Side-chain changes in a minibinder for a Caldilineae DUF3368 domain-containing protein

Target sequence: MNALLDNTVLSNFAVIQRADLIELVLAADAATTRAVLEEHAVGVETGRLPACDWSRLAVLDVTDTAKHLYRQLRVHLGRGEAACLAVARTEGHRVFTDDRDARRFAMQLQVPISGTLGILVLAVDKGILTLEEGDHYLGHMIEAGYRAPFATLVTLLR

Starting binder, 68 residues: MTIDQLLYFAGELIFLAEKGSYTIETAANTAKRLIGQFEDKEEAKRIVKENFEFFNETARKFVEAVFS

The binder's first helix lies across a target surface that includes nonpolar Phe96, Val121, Leu122 and Leu156, along with charged Arg94 and Arg103. Its second helix sits by the target's C-terminal end, and its third meets target Met107. All structures and binding effects here are predicted, not measured. Each trial makes one change to the template, the best design so far.

1. What happens when binder Leu16, in the first helix, changes to Glu? Result: computed binding goes down sharply. Leucine rests against target Val121 and Leu122, whereas the glutamate variant cannot be placed reliably on the target. Burying a charge against these nonpolar residues is probably too costly.

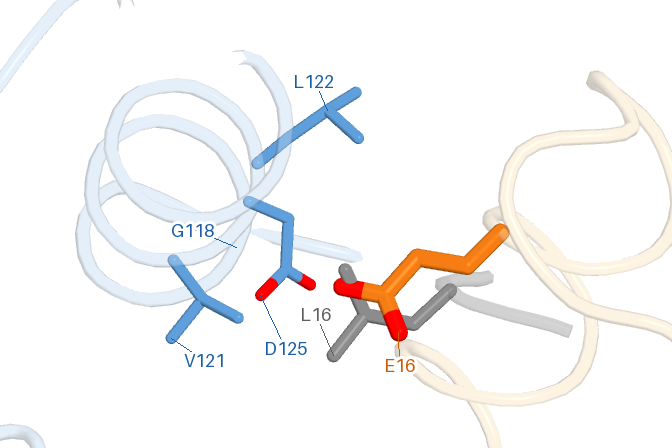
Leu16 to Glu near target Val121 and Leu122, with the old side chain gray, the new one orange and target residues blue. Dashes in these pictures mark polar contacts in a single prediction; the discussion ignores those that don't recur across predictions.

2. What does changing binder Phe9 to Trp do in the same helix? Result: computed binding holds about level, and the template stays. Phenylalanine touches target Phe150, Thr155 and Leu156. The larger ring keeps Phe150 and trades the others for target Leu117, apparently an even exchange.

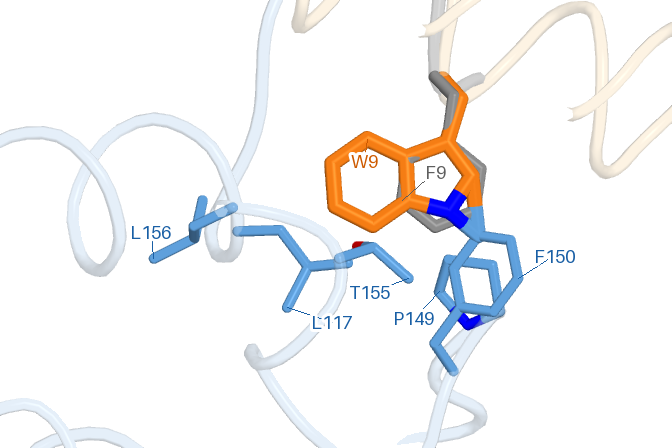
Phe9 to Trp, with target Leu117, Phe150, Thr155 and Leu156.

3. How does binder Thr30 to Ile, in the second helix, fare? Result: the modelled interaction gets stronger. Threonine only grazes target Thr155, while isoleucine settles against target Leu156 and Arg158. A larger, nonpolar side chain plausibly suits that leucine and the arginine's carbon chain. Ile30 joins the template.

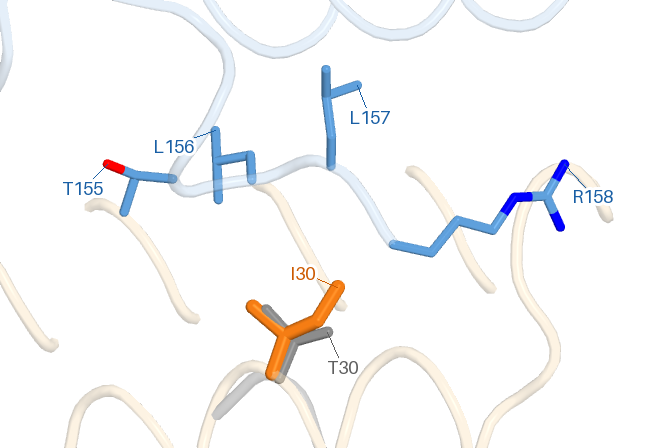
Thr30 to Ile beside target Thr155, Leu156 and Arg158.

4. One turn away, what follows from binder Thr26 to Glu? Result: a predicted gain. Both side chains lie against target Arg158, but glutamate adds a salt bridge to it, the likely source of the benefit. Glu26 is carried forward.

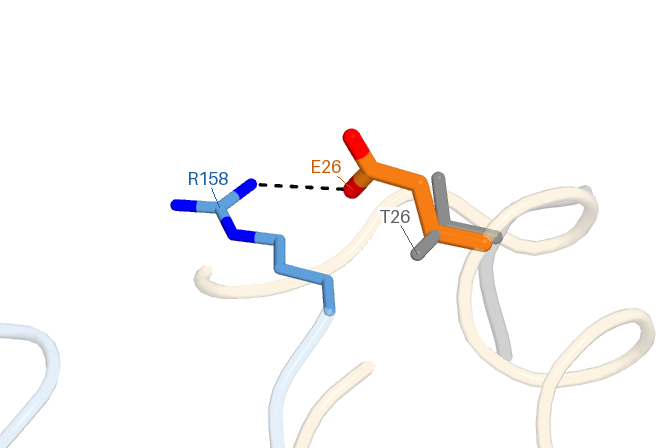
Thr26 to Glu beside target Arg158.

5. What if binder Tyr8, in the first helix, changes to Leu? Result: little predicted difference, so Tyr8 stays. Tyrosine hydrogen-bonds to target Asp98 and Tyr146 and touches target Arg103, Leu117 and Pro149. Leucine retains only the packing against Arg103. The contacts do not explain why this costs so little.

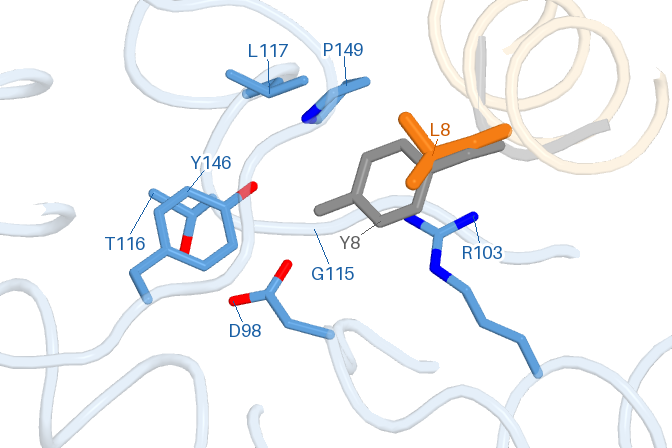
Tyr8 to Leu among target Asp98, Arg103, Leu117, Tyr146 and Pro149.

6. How does the interface respond to binder Leu16 to Trp? Result: a large predicted loss. Tryptophan still meets target Val121 and Leu122, reaches target Leu156 and hydrogen-bonds to the backbone of target Gly118. However, binder Leu13 and Ile30 both lose their hold on Leu156, suggesting that the ring crowds its neighbours. Taken with the glutamate trial, this points to a site needing both nonpolar character and moderate size.

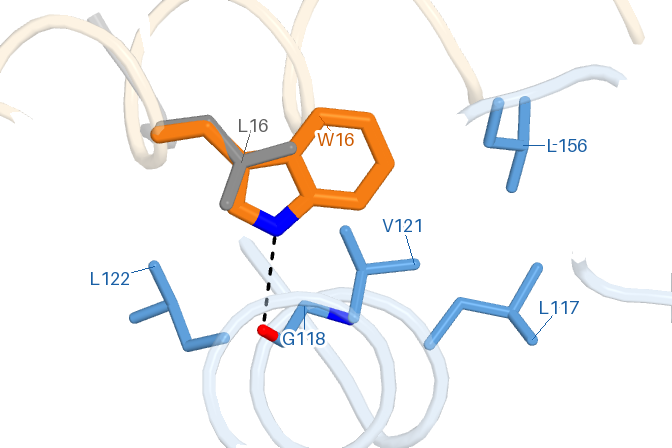
Leu16 to Trp, with target Gly118, Val121, Leu122 and Leu156.

7. What comes of binder Phe55 to Val, in the loop after the third helix? Result: computed binding goes up. Phenylalanine contacts target Met107, Gln110, Val111 and Pro112, and valine keeps only Gln110 and Pro112. Meanwhile binder Phe52 gains target Ile113, so the smaller residue may let its neighbour settle in. Val55 enters the template.

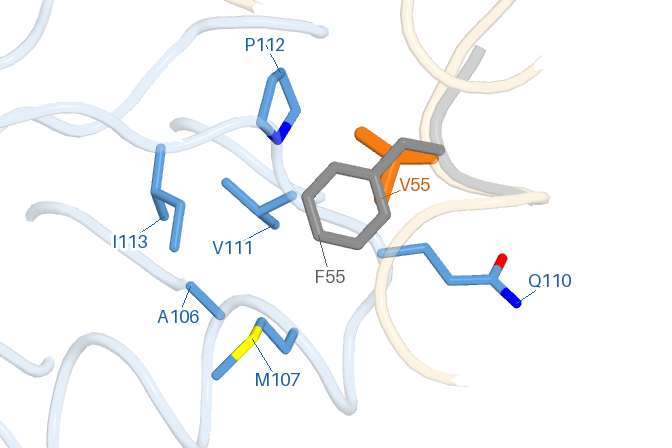
Phe55 to Val near target Met107, Gln110, Pro112 and Ile113.

8. What is the effect of binder Tyr22 to Trp, in the loop between the first two helices? Result: the modelled interaction is about as strong as before. Tyrosine hydrogen-bonds to the target backbone at Leu156 and Arg158. Tryptophan keeps the first bond and adds contact with target Val121, Asp125 and Leu157, while binder Lys19 slips off target Leu122. These shifts may cancel, and Tyr22 remains.

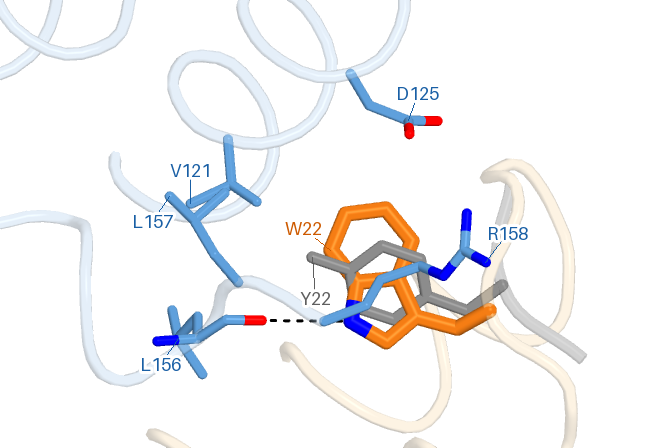
Tyr22 to Trp, with target Val121, Asp125 and Leu156 through Arg158.

9. Does binder Arg33 to Gln, in the second helix, matter? Result: computed binding hardly moves, and Arg33 stays. In the template, arginine only brushes target Thr155 and Leu157, and glutamine makes no lasting contact. There seems to be little to lose here.

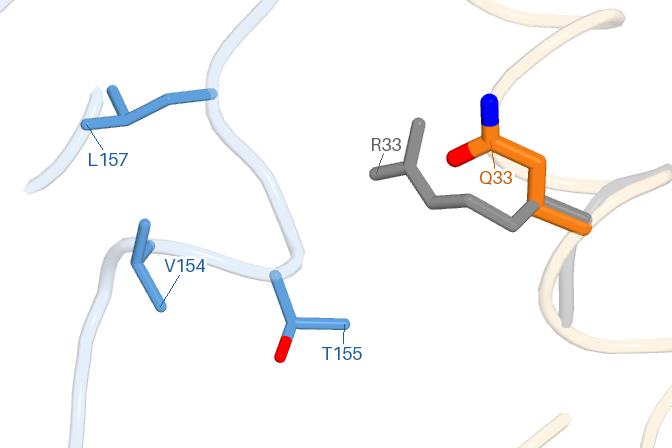
Arg33 to Gln near target Val154, Thr155 and Leu157.

10. What about binder Phe9 to Tyr? Result: no clear predicted gain or loss, leaving the template as it is. Both rings touch target Phe150 and Leu156, with tyrosine exchanging target Pro149 for Thr155. Its hydroxyl finds no hydrogen-bond partner on the target.

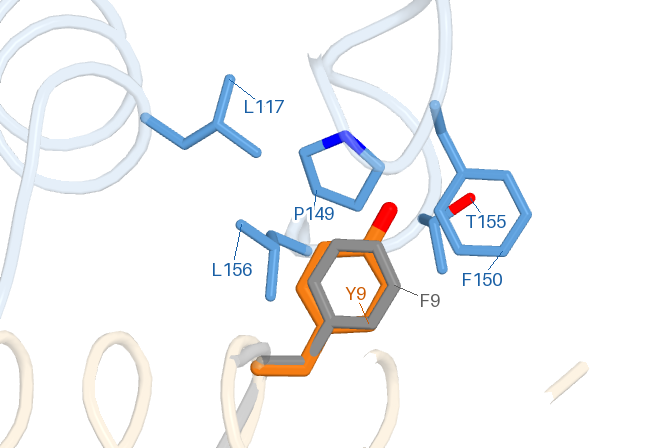
Phe9 to Tyr among target Pro149, Phe150, Thr155 and Leu156.

11. What happens with binder Gly11 to Val, in the first helix? Result: the modelled interaction gets weaker. Glycine makes only glancing contact with target Arg94, Arg103 and Ile113. Valine presses on Ile113, but binder Gln5 and Glu12 lose packing against target Pro149 and Gly118, respectively. The branched side chain may nudge the helix out of position.

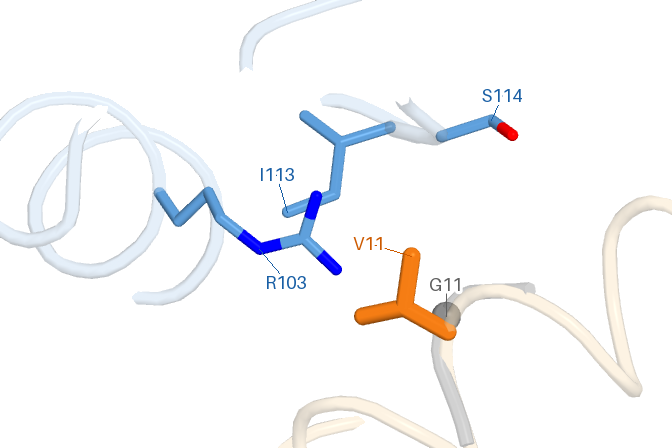
Gly11 to Val beside target Arg103, Ile113 and Ser114.

12. A turn further along, how does binder Phe15 to Gln fare? Result: computed binding goes down steeply. The ring nestles among target Leu26, Arg94, Phe96, Ser114, Gly118 and Leu122. Glutamine gives up both leucines and Gly118, probably leaving a largely nonpolar pocket poorly filled by a polar group.

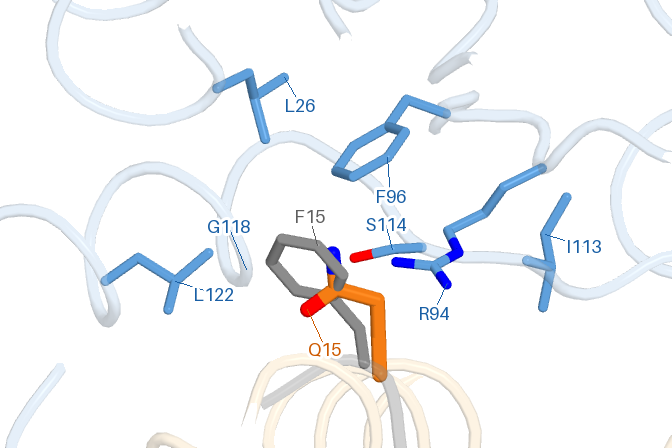
Phe15 to Gln among target Leu26, Arg94, Phe96, Ser114 and Leu122.

13. What does binder Leu13 to Ile do in the first helix? Result: predicted binding is much the same, so Leu13 stays. Leucine sits against target Leu156, which isoleucine scarcely reaches, and binder Ile30 loses that contact too. A hydrogen bond gained between binder Arg33 and the backbone of target Leu157 may compensate.

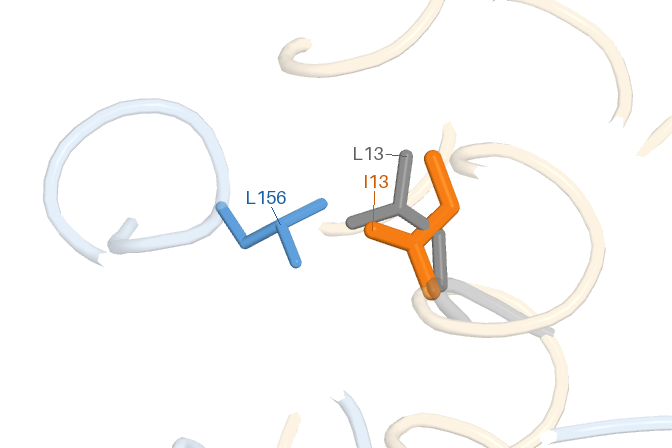
Leu13 to Ile beside target Leu156.

14. What follows from binder Gly11 to Leu? Result: the modelled interaction gets much weaker. Leucine contacts target Arg103, Met107 and Ile113 where glycine touched very little, yet binder Gln5 and Glu12 lose the same packing as with valine. The larger penalty suggests that there is little room for bulk here.

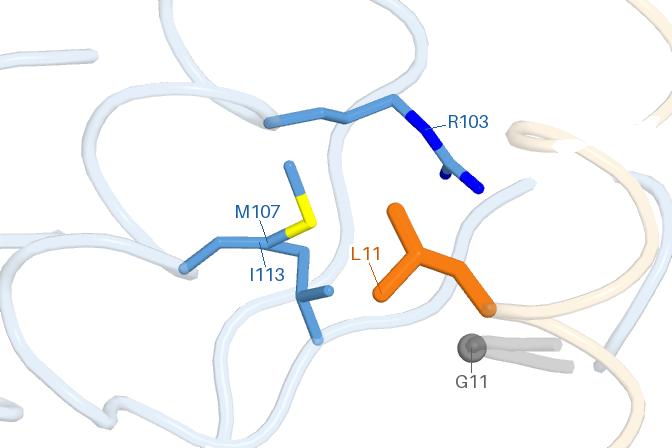
Gly11 to Leu, with target Arg103, Met107 and Ile113.

15. How does binder Leu13 to Pro turn out? Result: a predicted loss. Contact with target Leu156 fades, and binder Ile30 comes away from target Arg158. Isoleucine also loosened the Leu156 contact without a penalty, so the likelier cause is proline itself, which lacks the backbone NH that a helix uses for hydrogen bonding.

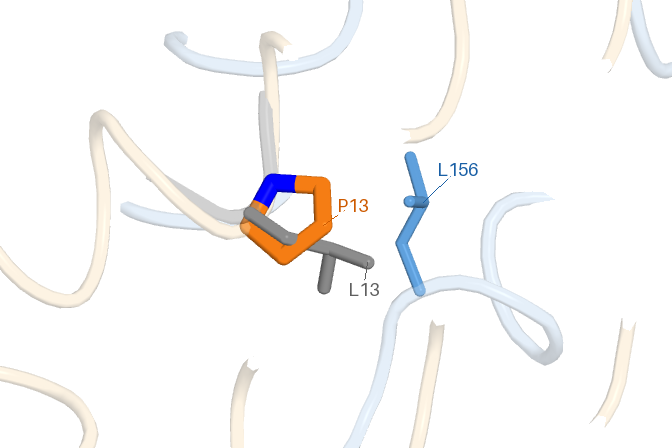
Leu13 to Pro beside target Leu156.

16. What is the effect of binder Phe9 to Ala? Result: computed binding goes up. Alanine keeps target Phe150 but gives up target Pro149 and Leu156. Binder Gln5 now reaches Phe150, while binder Tyr8 and Glu12 gain hydrogen bonds to the target backbone at Leu117 and Gly118, respectively. Since all three aromatic residues perform alike here, removing the ring may let the helix seat more closely. The template takes Ala9.

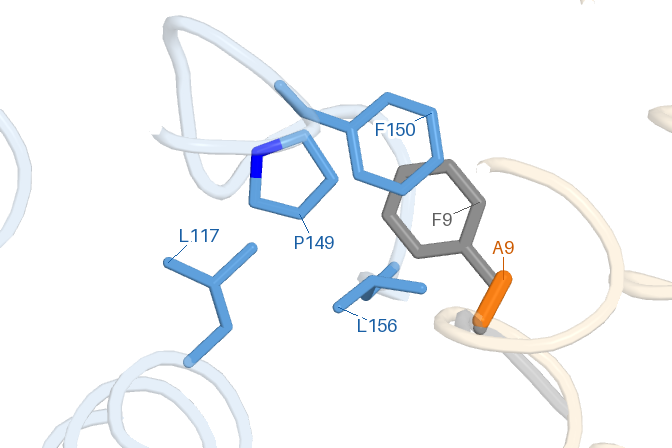
Phe9 to Ala near target Leu117, Pro149, Phe150 and Leu156.

17. What if binder Leu7, early in the first helix, changes to Met? Result: the modelled interaction is essentially unchanged, and Leu7 is retained. Either side chain leans on target Met107, consistent with their similar size and nonpolar character.

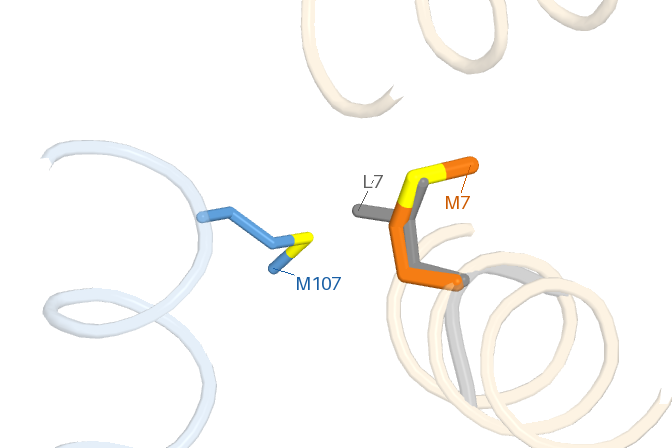
Leu7 to Met beside target Met107.

18. What comes of binder Gly11 to Ser? Result: computed binding stays about level, so Gly11 remains. Serine adds a hydrogen bond to target Arg103 and packs against target Ile113. In exchange, binder Glu12 loses its salt bridge to Arg103, and binder Tyr8 loses hydrogen bonds to target Arg103 and Leu117. Serine seems small enough to fit where valine and leucine do not.

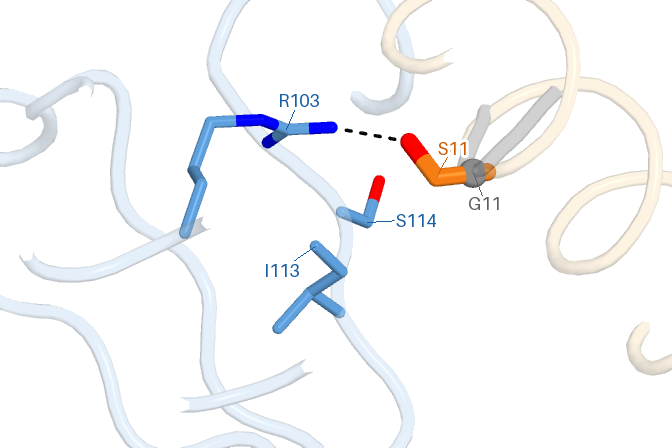
Gly11 to Ser, with target Arg103, Ile113 and Ser114.

The best design in the series is the template from trial 16, combining Thr30 to Ile, Thr26 to Glu, Phe55 to Val and Phe9 to Ala. Its predicted binding is far stronger than the starting binder's, and its interface is modelled with confidence.

Final sequence: MTIDQLLYAAGELIFLAEKGSYTIEEAANIAKRLIGQFEDKEEAKRIVKENFEFVNETARKFVEAVFS

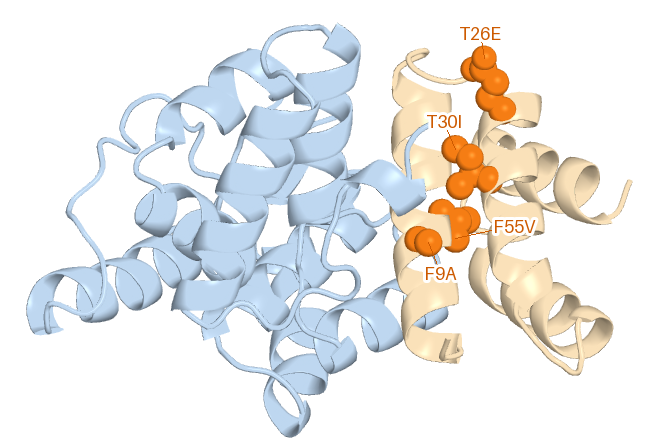
The whole final complex, with the target pale blue, the binder pale orange and the side chains that differ from the start as orange spheres.

What does this target want from a binder? The predictions favor a nonpolar core on the first helix: an aromatic ring at binder position 15, against target Leu26, Phe96 and Leu122, and a leucine-sized residue at 16, against target Val121 and Leu122. Binder Glu12 and Glu18 pair with target Arg103 and Arg94 alongside, although no trial tests them directly. On the second helix, the predictions favor an acid at 26 for target Arg158 and a nonpolar side chain at 30 for the target's Leu156 through Arg158.

Elsewhere, smaller residues are favored: alanine at binder position 9, valine at 55, and glycine or serine at 11. Binder positions 7, 8, 22 and 33 tolerate the replacements tried, and 13 accepts isoleucine. The changes to avoid, by these predictions, are a negative charge or a bulky ring at 16, a polar replacement for the ring at 15, bulk at 11 and proline within the helix at 13.